Designing a minibinder for a leucyl aminopeptidase domain

The surface this binder covers centers on a helical stretch bearing a tryptophan, a tyrosine and an arginine. Around it lie a leucine from another helix, a proline-containing loop, and a cysteine-glycine turn leading into a helix with polar side chains. It belongs to a bacterial peptidase M17 leucyl aminopeptidase N-terminal domain-containing protein. All structures and binding outcomes here are computed predictions, not measurements.

Target sequence: MNVSTHELGLGGLDSLREVDALCLFVAEDDRPLPGIAGYVDWRLCGALSRVLQSGFFVGSRDDSLLLPSDGGFTVPRVFVLGLGRRGGMDAAALGEALASAGQVLARAKVDAVALEIPGQGALDDSARLSAFQERFLPAFKGKKVAVLADKEFARRLPSRKG

Starting binder, 73 residues: MKKEFKGFTKEQVEKMVKIIKKIDEYTYKNFEKQKKAYEEIKKLMTEFGKTEQEIFDLYRILIKELQKEEKKK

Predicted starting complex, target first:
């Protein structure tokens, strides 16, 4: 299992190497966009916010959207996965979102992915890590996974920073 | 907005607020002008002597503050 950790910020976004897709998780009720999704939107001059405000994609559970990075950062493709409502999210809902993301990325032939593990503020870090390991990582067996995380969460991950 | 934020002067905050209001005004109306307004905010890195991360951090705070003010109306 090839898992690396990167700073949760613009510096971490720019530190990604040999990653062919960034996977964002967006909830229906989470505005302004938090975490790495906010950084990506900023780098894309509001492109994600514009799509969300148009209603074409609103973050509904199991919905997905593909955006090009257009040179705003090193990763060429951005997959956006809907979480549904953030309020009331439990471990099962988080796990389903992670499994759905793994399936979408596998169908798109993504070999190296970066993500921020969703559920911060709704579930504790142990539950977030368990869901990631159980529901997302199996889709990337033998492939590269880069996790964007704050220092506290990064200490729970088994691999070294990338 | 008349608040002071750590590491920024009152004048710097007011300048950024003006540009943020342009971004909101141009949403769905003129993509090229909205993109230019984002580029204007990013140019403040050099003008204020701040990193992109510092500029983004203030931007996010100001968007939240402006949303709160709109809800009071």
């Amino acid at each position: 299992m090839n898992v690396s950790t990167h700073e949760l910020g613009l510096g971490g976004l720019d530190s990604l190497r040999e990653v062919d897709a960034l996977c964002l998780f967006v909830a229906e009720d989470d505005r302004p966009l938090p975490g790495i999704a906010g950084y990506v939107d900023w780098r894309l001059c509001g492109a994600l916010s514009r799509v969300l405000q148009s209603g074409f994609f609103v973050g509904s559970r199991d919905d997905s959207l593909l955006l090009p990075s257009d040179g705003g950062f090193t990763v060429p493709r951005v997959f956006v996965l809907g979480l549904g409502r953030r309020g009331g999210m439990d471990a099962a809902a988080l796990g389903e979102a992670l499994a759905s993301a793994g399936q979408v990325l596998a169908r798109a032939k993504v070999d190296a992915v970066a993500l921020e593990i969703p559920g911060q503020g709704a579930l504790d870090d142990s539950a977030r890590l368990s869901a990631f390991q159980e529901r997302f990582l199996p889709a990337f067996k033998g492939k590269k996974v880069a996790v964007l995380a704050d220092k506290e969460f990064a200490r729970r991950l088994p691999s070294r920073k990338g | 907005m008349k608040k002071e934020f750590k590491g920024f002067t009152k004048e710097q905050v007011e300048k950024m607020v003006k540009i943020i209001k342009k971004i909101d005004e141009y949403t769905y109306k003129n993509f090229e002008k909205q993109k230019k307004a984002y580029e204007e905010i990013k140019k403040l890195m050099t003008e204020f002597g701040k990193t992109e991360q510092e500029i983004f951090d203030l931007y996010r705070i100001l968007i939240k503050e402006l949303q709160k003010e709109e809800k009071k109306k």

The binder uses mainly its second and third helices, surrounding target W42 with its own Y38, I41, K42, E52, I55, F56 and Y59. Each trial edits the parent, meaning the best design so far. Edits always refer to the binder; note that both chains have a Q53.

1. K42M/Q53W is expected to hurt badly. In the parent, binder K42 on helix 2 lies against target W42 and hydrogen-bonds to its backbone, while binder Q53 on helix 3 hydrogen-bonds to target Y39 and the backbone of target L10. The variant has no reliable placement on the target. Methionine lacks lysine's donor group and tryptophan is much bulkier than glutamine, so either edit could be responsible.

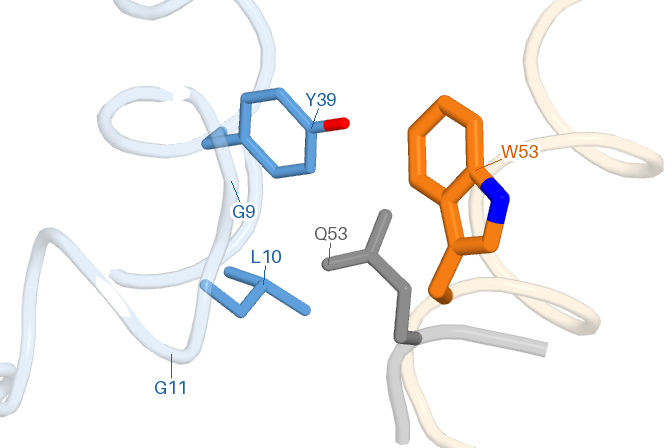
Q53W near target L10 and Y39, with the old side chain in gray, the new one in orange and target residues in blue. Here and below, any dashes link polar atoms that lie close in one sampled model; the text goes by what most predictions agree on, which may be fewer bonds.

2. With Y28S/Y38Q/Q53I/K64L, predicted affinity is far lower. The parent's loop residue Y28 hydrogen-bonds to the backbone of target Q53 and S54, its Y38 covers target W42, C45 and G46, and its K64 rests on target P32. These edits disturb widely separated parts of the interface, and no dependable bound arrangement emerges to show which matters most.

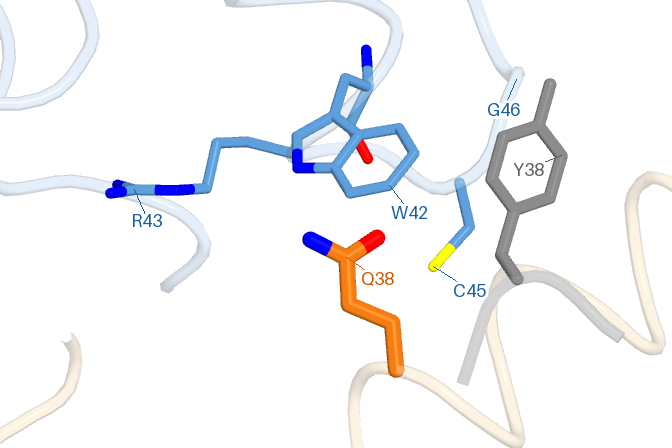
Y38Q, with the variant overlaid on the parent's pose, beside target W42, C45 and G46.

3. F31Y/Q34G/Y38F/K64Q is predicted to destabilize the complex greatly. Binder F31 and Q34 both lean on target R50 in the parent, and Q34 also hydrogen-bonds to it. Glycine removes that side chain and tends to weaken helices. This is one plausible cause, but the variant's position is too uncertain to read contacts from.

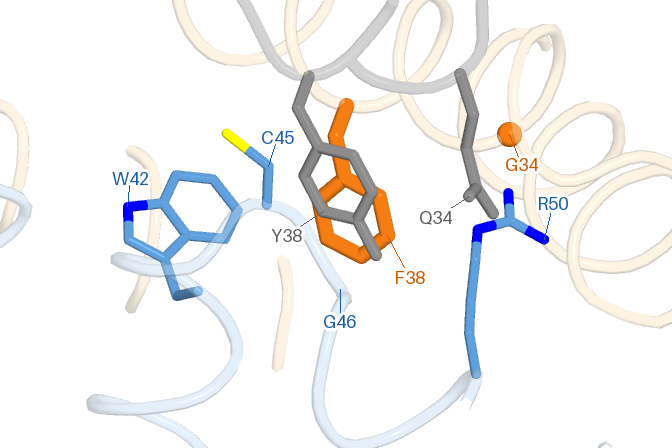
Y38F and Q34G with target W42, C45, G46 and R50.

4. F31H/R60S leaves predicted affinity about the same, and the parent stays. Binder H31 lies against target R50 as phenylalanine does. Binder S60 gives up arginine's contact with target P34 and its hydrogen bond to the backbone of target L33, and some packing is lost elsewhere. The arginine thus seems dispensable, unless histidine compensates.

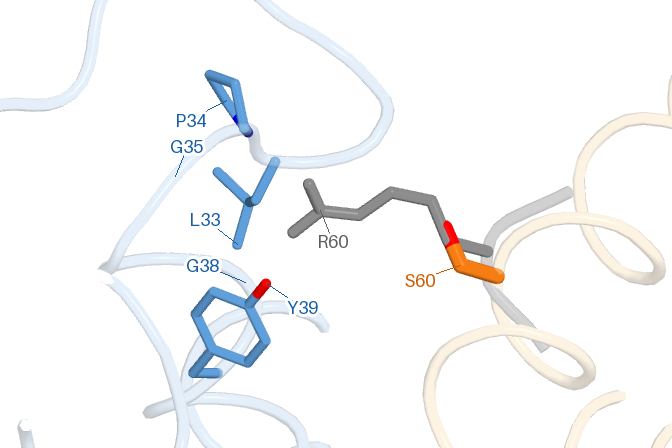
R60S beside target L33, P34 and G35.

5. T27I/Y28F/Y38N/I41V is expected to hurt severely. The parent's T27 only grazes target Q53, but its Y38 and I41 both contact target W42. Shrinking both could leave that tryptophan poorly covered, although there is no trustworthy model of the bound variant to confirm it.

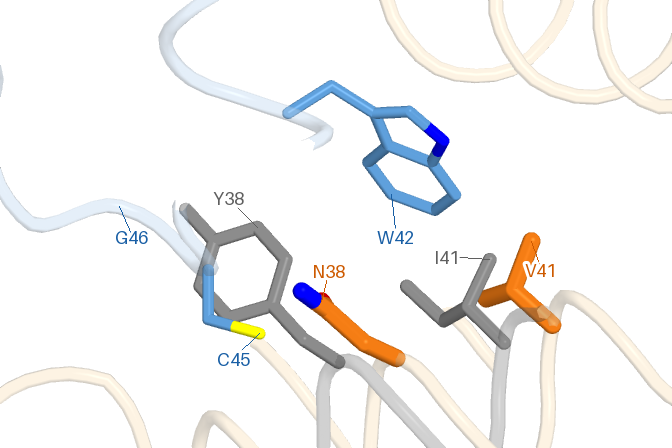
Y38N and I41V near target W42, C45 and G46.

6. For Y28S/Q53I, predicted affinity is much lower. These edits from trial 2 are enough to lose a credible docking even with binder Y38 and K64 intact. Serine probably cannot match tyrosine's reach to target Q53 and S54, and isoleucine's side chain cannot hydrogen-bond to target L10 or Y39.

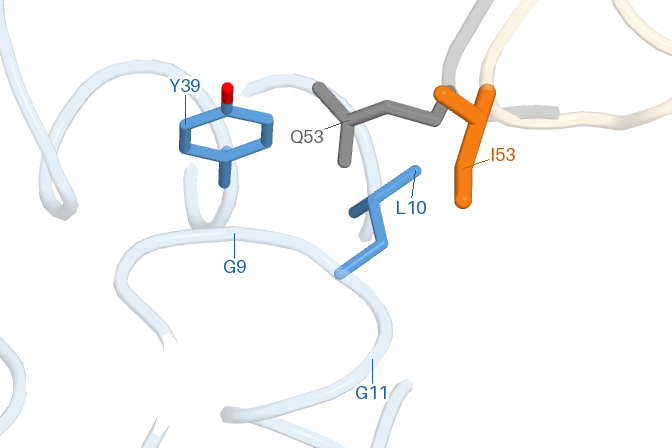
Q53I next to target G9, L10, G11 and Y39.

7. Y28L/K42Q is predicted to stabilize the complex, and both edits pass into the new parent. Binder L28 drops tyrosine's hydrogen bonds but fits against target R50, Q53 and S54, while neighboring binder T27 settles onto target Q53. Binder Q42 keeps lysine's packing and backbone hydrogen bond at target W42. Elsewhere, binder Y38 loses contact with target W42, and binder R60 its bond to target L33. Closer loop packing or less positive charge near target R43 may outweigh these losses.

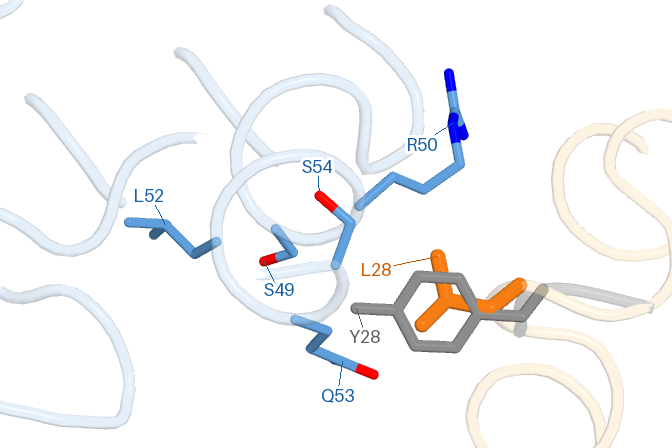
Y28L beside target R50, Q53 and S54.

8. T27D/Y38F/Q53E/F56L sharply lowers predicted affinity, leaving no well-defined complex. The parent's F56 spans target G38, Y39 and W42, and leucine offers a smaller surface. Glutamate at binder position 53 keeps glutamine's shape but cannot donate a hydrogen bond when charged. Both are plausible costs, inseparable here from the other edits.

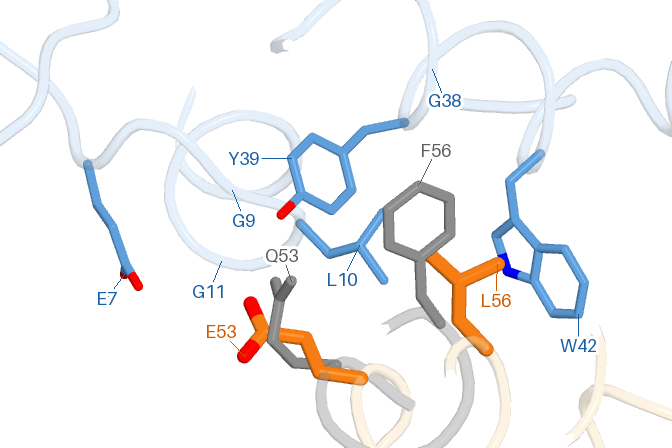
Q53E and F56L with target L10, G38, Y39 and W42.

9. Q53M/Y59W is expected to hurt. Binder M53 still touches target L10 and Y39 but forms no hydrogen bond to either, and binder W59 rests on target W42 as tyrosine does. Losing glutamine's polar contacts is a likely explanation, though the larger ring at position 59 may contribute.

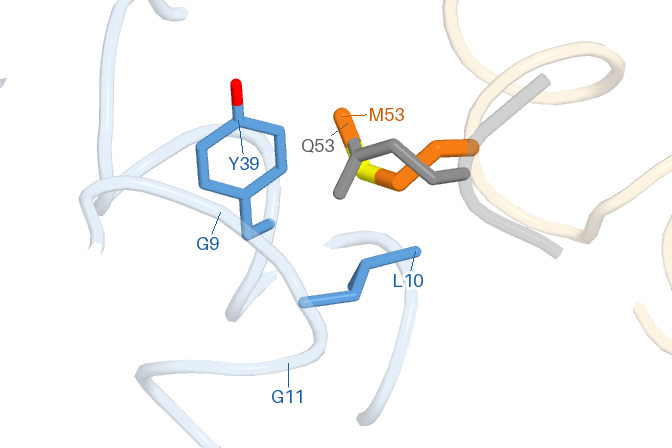
Q53M near target L10 and Y39.

10. With F31E/I41L, predicted affinity is higher, and this design becomes the parent. On helix 2, binder E31 keeps the contact with target R50 and adds a salt bridge, while binder L41 takes over isoleucine's contact with target W42. Binder K35 now reaches target R50 and binder R60 regains its bond to target L33, although binder Q53 loses its bond to target Y39. Charge pairing, a better fit for leucine, or both could explain the gain.

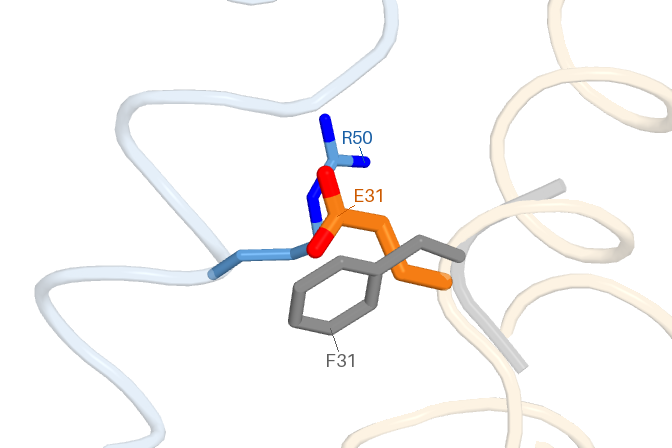
F31E beside target R50.

11. D24N/M45K/R60F/I61E is expected to help, and all four edits are carried forward. Only position 60 is in steady contact with the target: phenylalanine trades arginine's hydrogen bonds to the backbone of target L33 and G35 for packing across target P32 as well as P34. Aromatic rings often sit well against prolines, which makes this an attractive explanation. Still, the other edits could act through the binder's fold or charge.

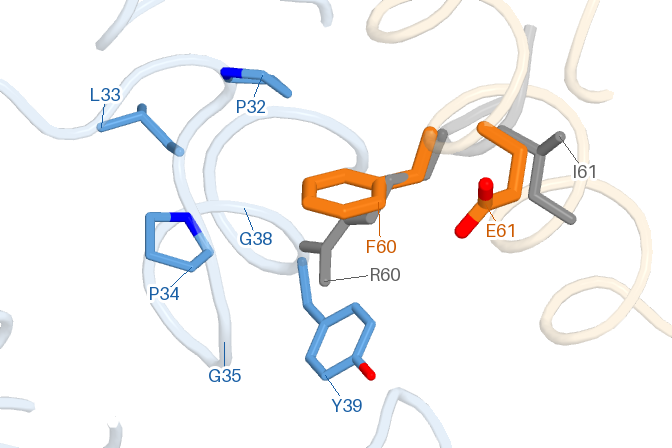
R60F and I61E with target P32, L33, P34 and G35.

12. E52D/Y59A is predicted to destabilize the complex. The parent's E52, on helix 3, touches target L10 and R43, hydrogen-bonds to target W42 and forms a salt bridge with target R43. The shorter aspartate keeps only the salt bridge, suggesting that reach matters as well as charge. Binder A59 still contacts target W42, but with much less surface than tyrosine offers.

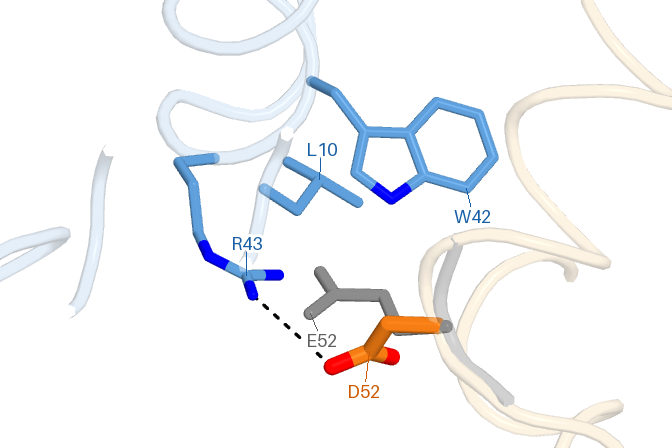
E52D among target L10, W42 and R43.

13. Predicted affinity falls steeply with L28E/Y38F/F56L/F60K. Binder E28 lets go of target Q53 and S54, and binder K60 leaves the target prolines, merely brushing target Y39. Binder L56 swaps contact with target G38 for target L10, while binder F38 keeps tyrosine's partners and adds target W42. Lost packing at positions 28 and 60 may contribute, but no edit is isolated.

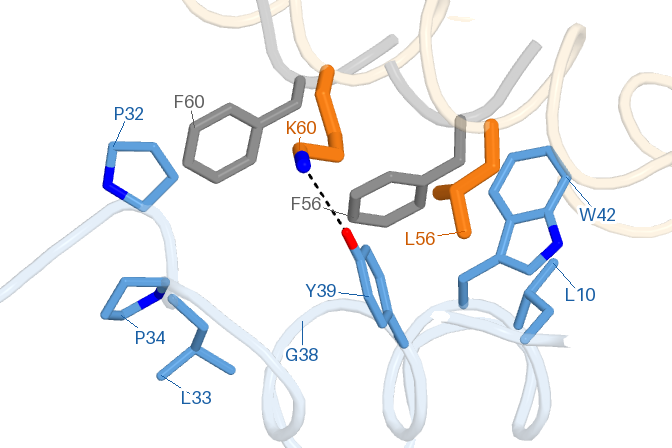
F56L and F60K with target P32, P34, Y39 and W42.

14. L28E/L41V is predicted to be roughly neutral and is not kept. Here binder E28 lies against target R50 and S54, and binder V41 still meets target W42, though binder T27 slips off target Q53. Both positions appear fairly tolerant, so these edits alone probably do not explain trials 5 and 13.

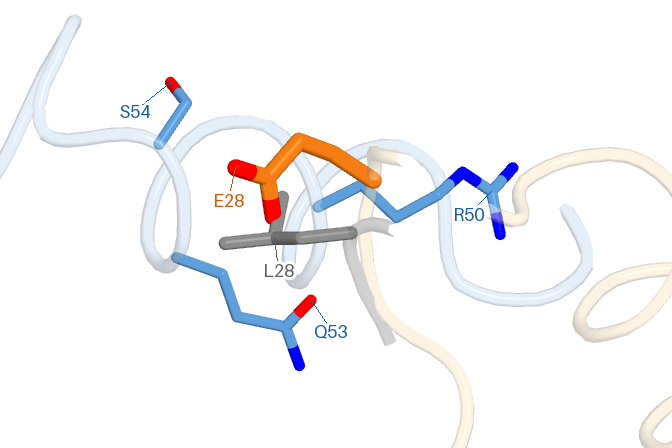
L28E near target R50, Q53 and S54.

15. L28A/E31T/Y38F/E52P is expected to hurt greatly, and the binder shifts on the target. Binder T31 and F38 remain in contact, but A28 disengages and P52 only skims target L10, losing glutamate's links to target W42 and R43. Binder Q34 also loses its hydrogen bond to target R50. Proline may both remove an anchor and disturb helix 3, though the other edits could share the blame.

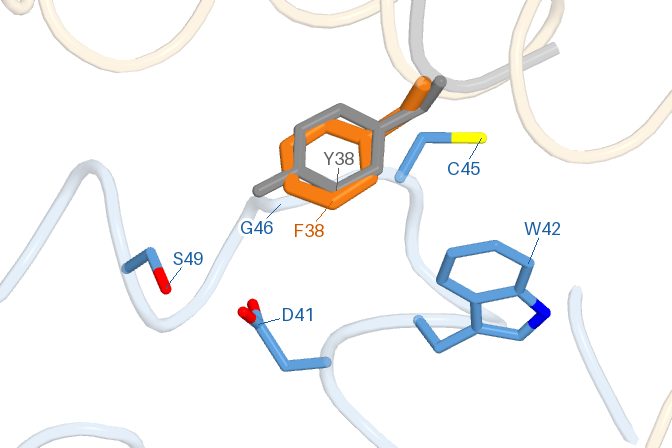
Y38F beside target W42, C45 and G46.

16. Y38L/I63F is predicted to destabilize the complex strongly. Binder L38 touches target W42 and C45 but no longer G46, while binder F63 stays on target P32. Binder K35 loses contact with target C45, and binder Q53 its packing with target L10. A new hydrogen bond from binder Q67 to the backbone of target R31 apparently does not compensate. Either change in shape may alter how the helices sit.

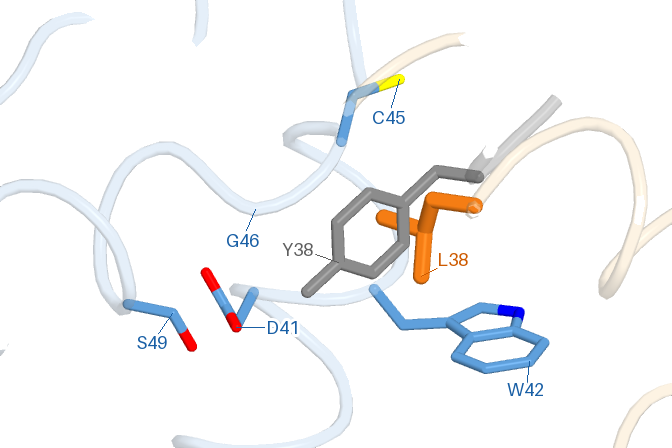
Y38L near target D41, W42, C45 and G46.

17. E31R/Y38L/K64Y/Q67E gives far lower predicted affinity, with no convincing bound structure. Arginine at binder position 31 would face target R50 and could repel it. The trial also replaces binder Y38 again and alters residues near target R31 and P32, so the cause remains open.

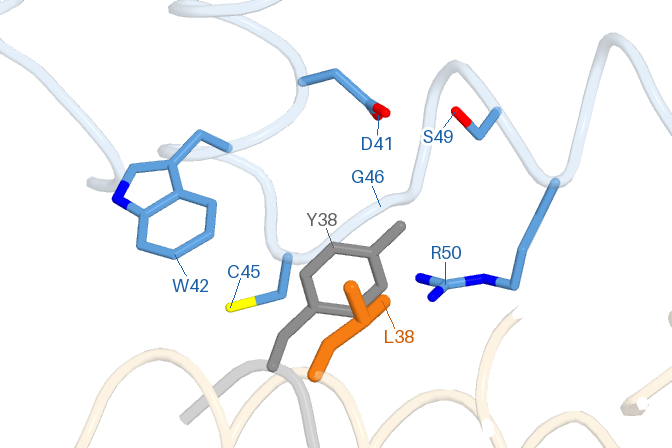
Y38L with target W42, C45, G46 and R50.

18. T27A/K71E makes little difference to predicted affinity, so the parent is retained. Binder A27 keeps just a trace of threonine's contact with target Q53, and position 71 has no lasting contact before or after. The threonine contact seems to be a minor one.

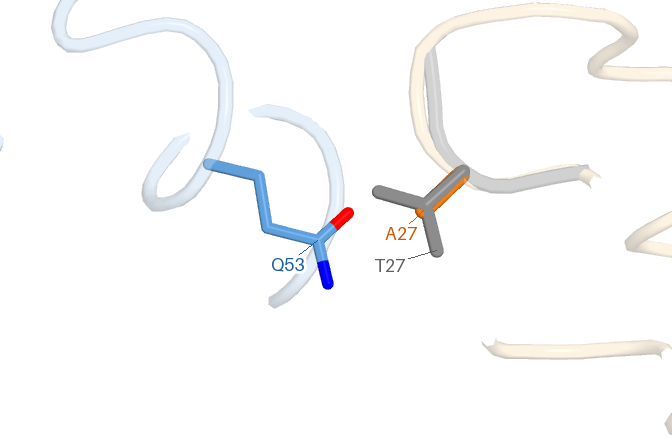
T27A beside target Q53.

19. K35A/Y38M is expected to hurt a great deal. Binder A35 loses lysine's contact with target R50 and scarcely reaches target C45. Binder M38, like leucine, meets target W42 and C45 but misses G46. Together the edits thin the cover over the target's C45-G46 turn, which may account for the drop.

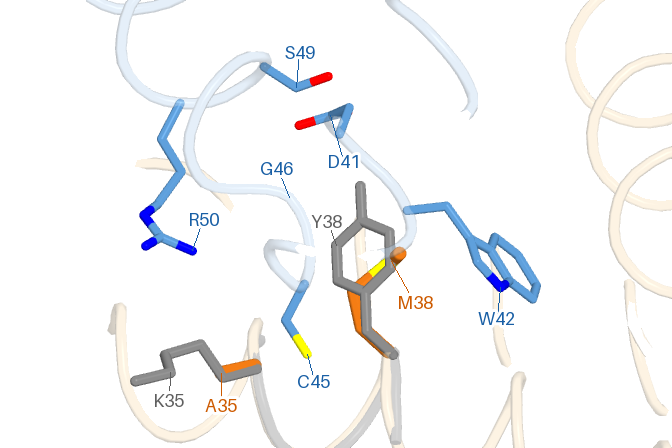
Y38M and K35A with target W42, C45, G46 and R50.

The best design comes from trial 11 and carries D24N/Y28L/F31E/I41L/K42Q/M45K/R60F/I61E. Its predicted affinity is far higher than the starting binder's, and its interface is modelled with confidence.

Final sequence: MKKEFKGFTKEQVEKMVKIIKKINEYTLKNEEKQKKAYEELQKLKTEFGKTEQEIFDLYFELIKELQKEEKKK

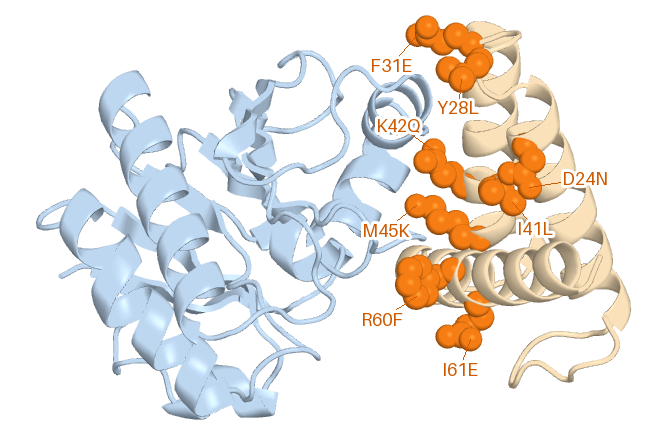
The whole final complex, with the target in pale blue, the binder in pale orange and side chains that differ from the start as orange spheres.

The predictions favor a binder that surrounds target W42 with nonpolar and aromatic side chains, here L41, I55, F56 and Y59, edged by polar groups with enough reach. Binder Q42 and Q53 hydrogen-bond to the target backbone, and binder E52 links target W42 and R43. Binder Y38 covers the target's C45-G46 turn, with K35 alongside. Every trial replacing binder Y38, E52, Q53 or F56 lowers predicted affinity, although each includes other edits.

Toward the rim, the predictions favor leucine at binder position 28, glutamate at 31 facing target R50, and phenylalanine at 60 over target P32 and P34. These preferences are less certain: each arrives with other edits, the positions tolerate some alternatives, and the E31 salt bridge does not persist in the final model. The changes to avoid, on these predictions, are replacing binder Y38, even with phenylalanine, removing the amide of binder Q53, and shortening binder E52 or F56.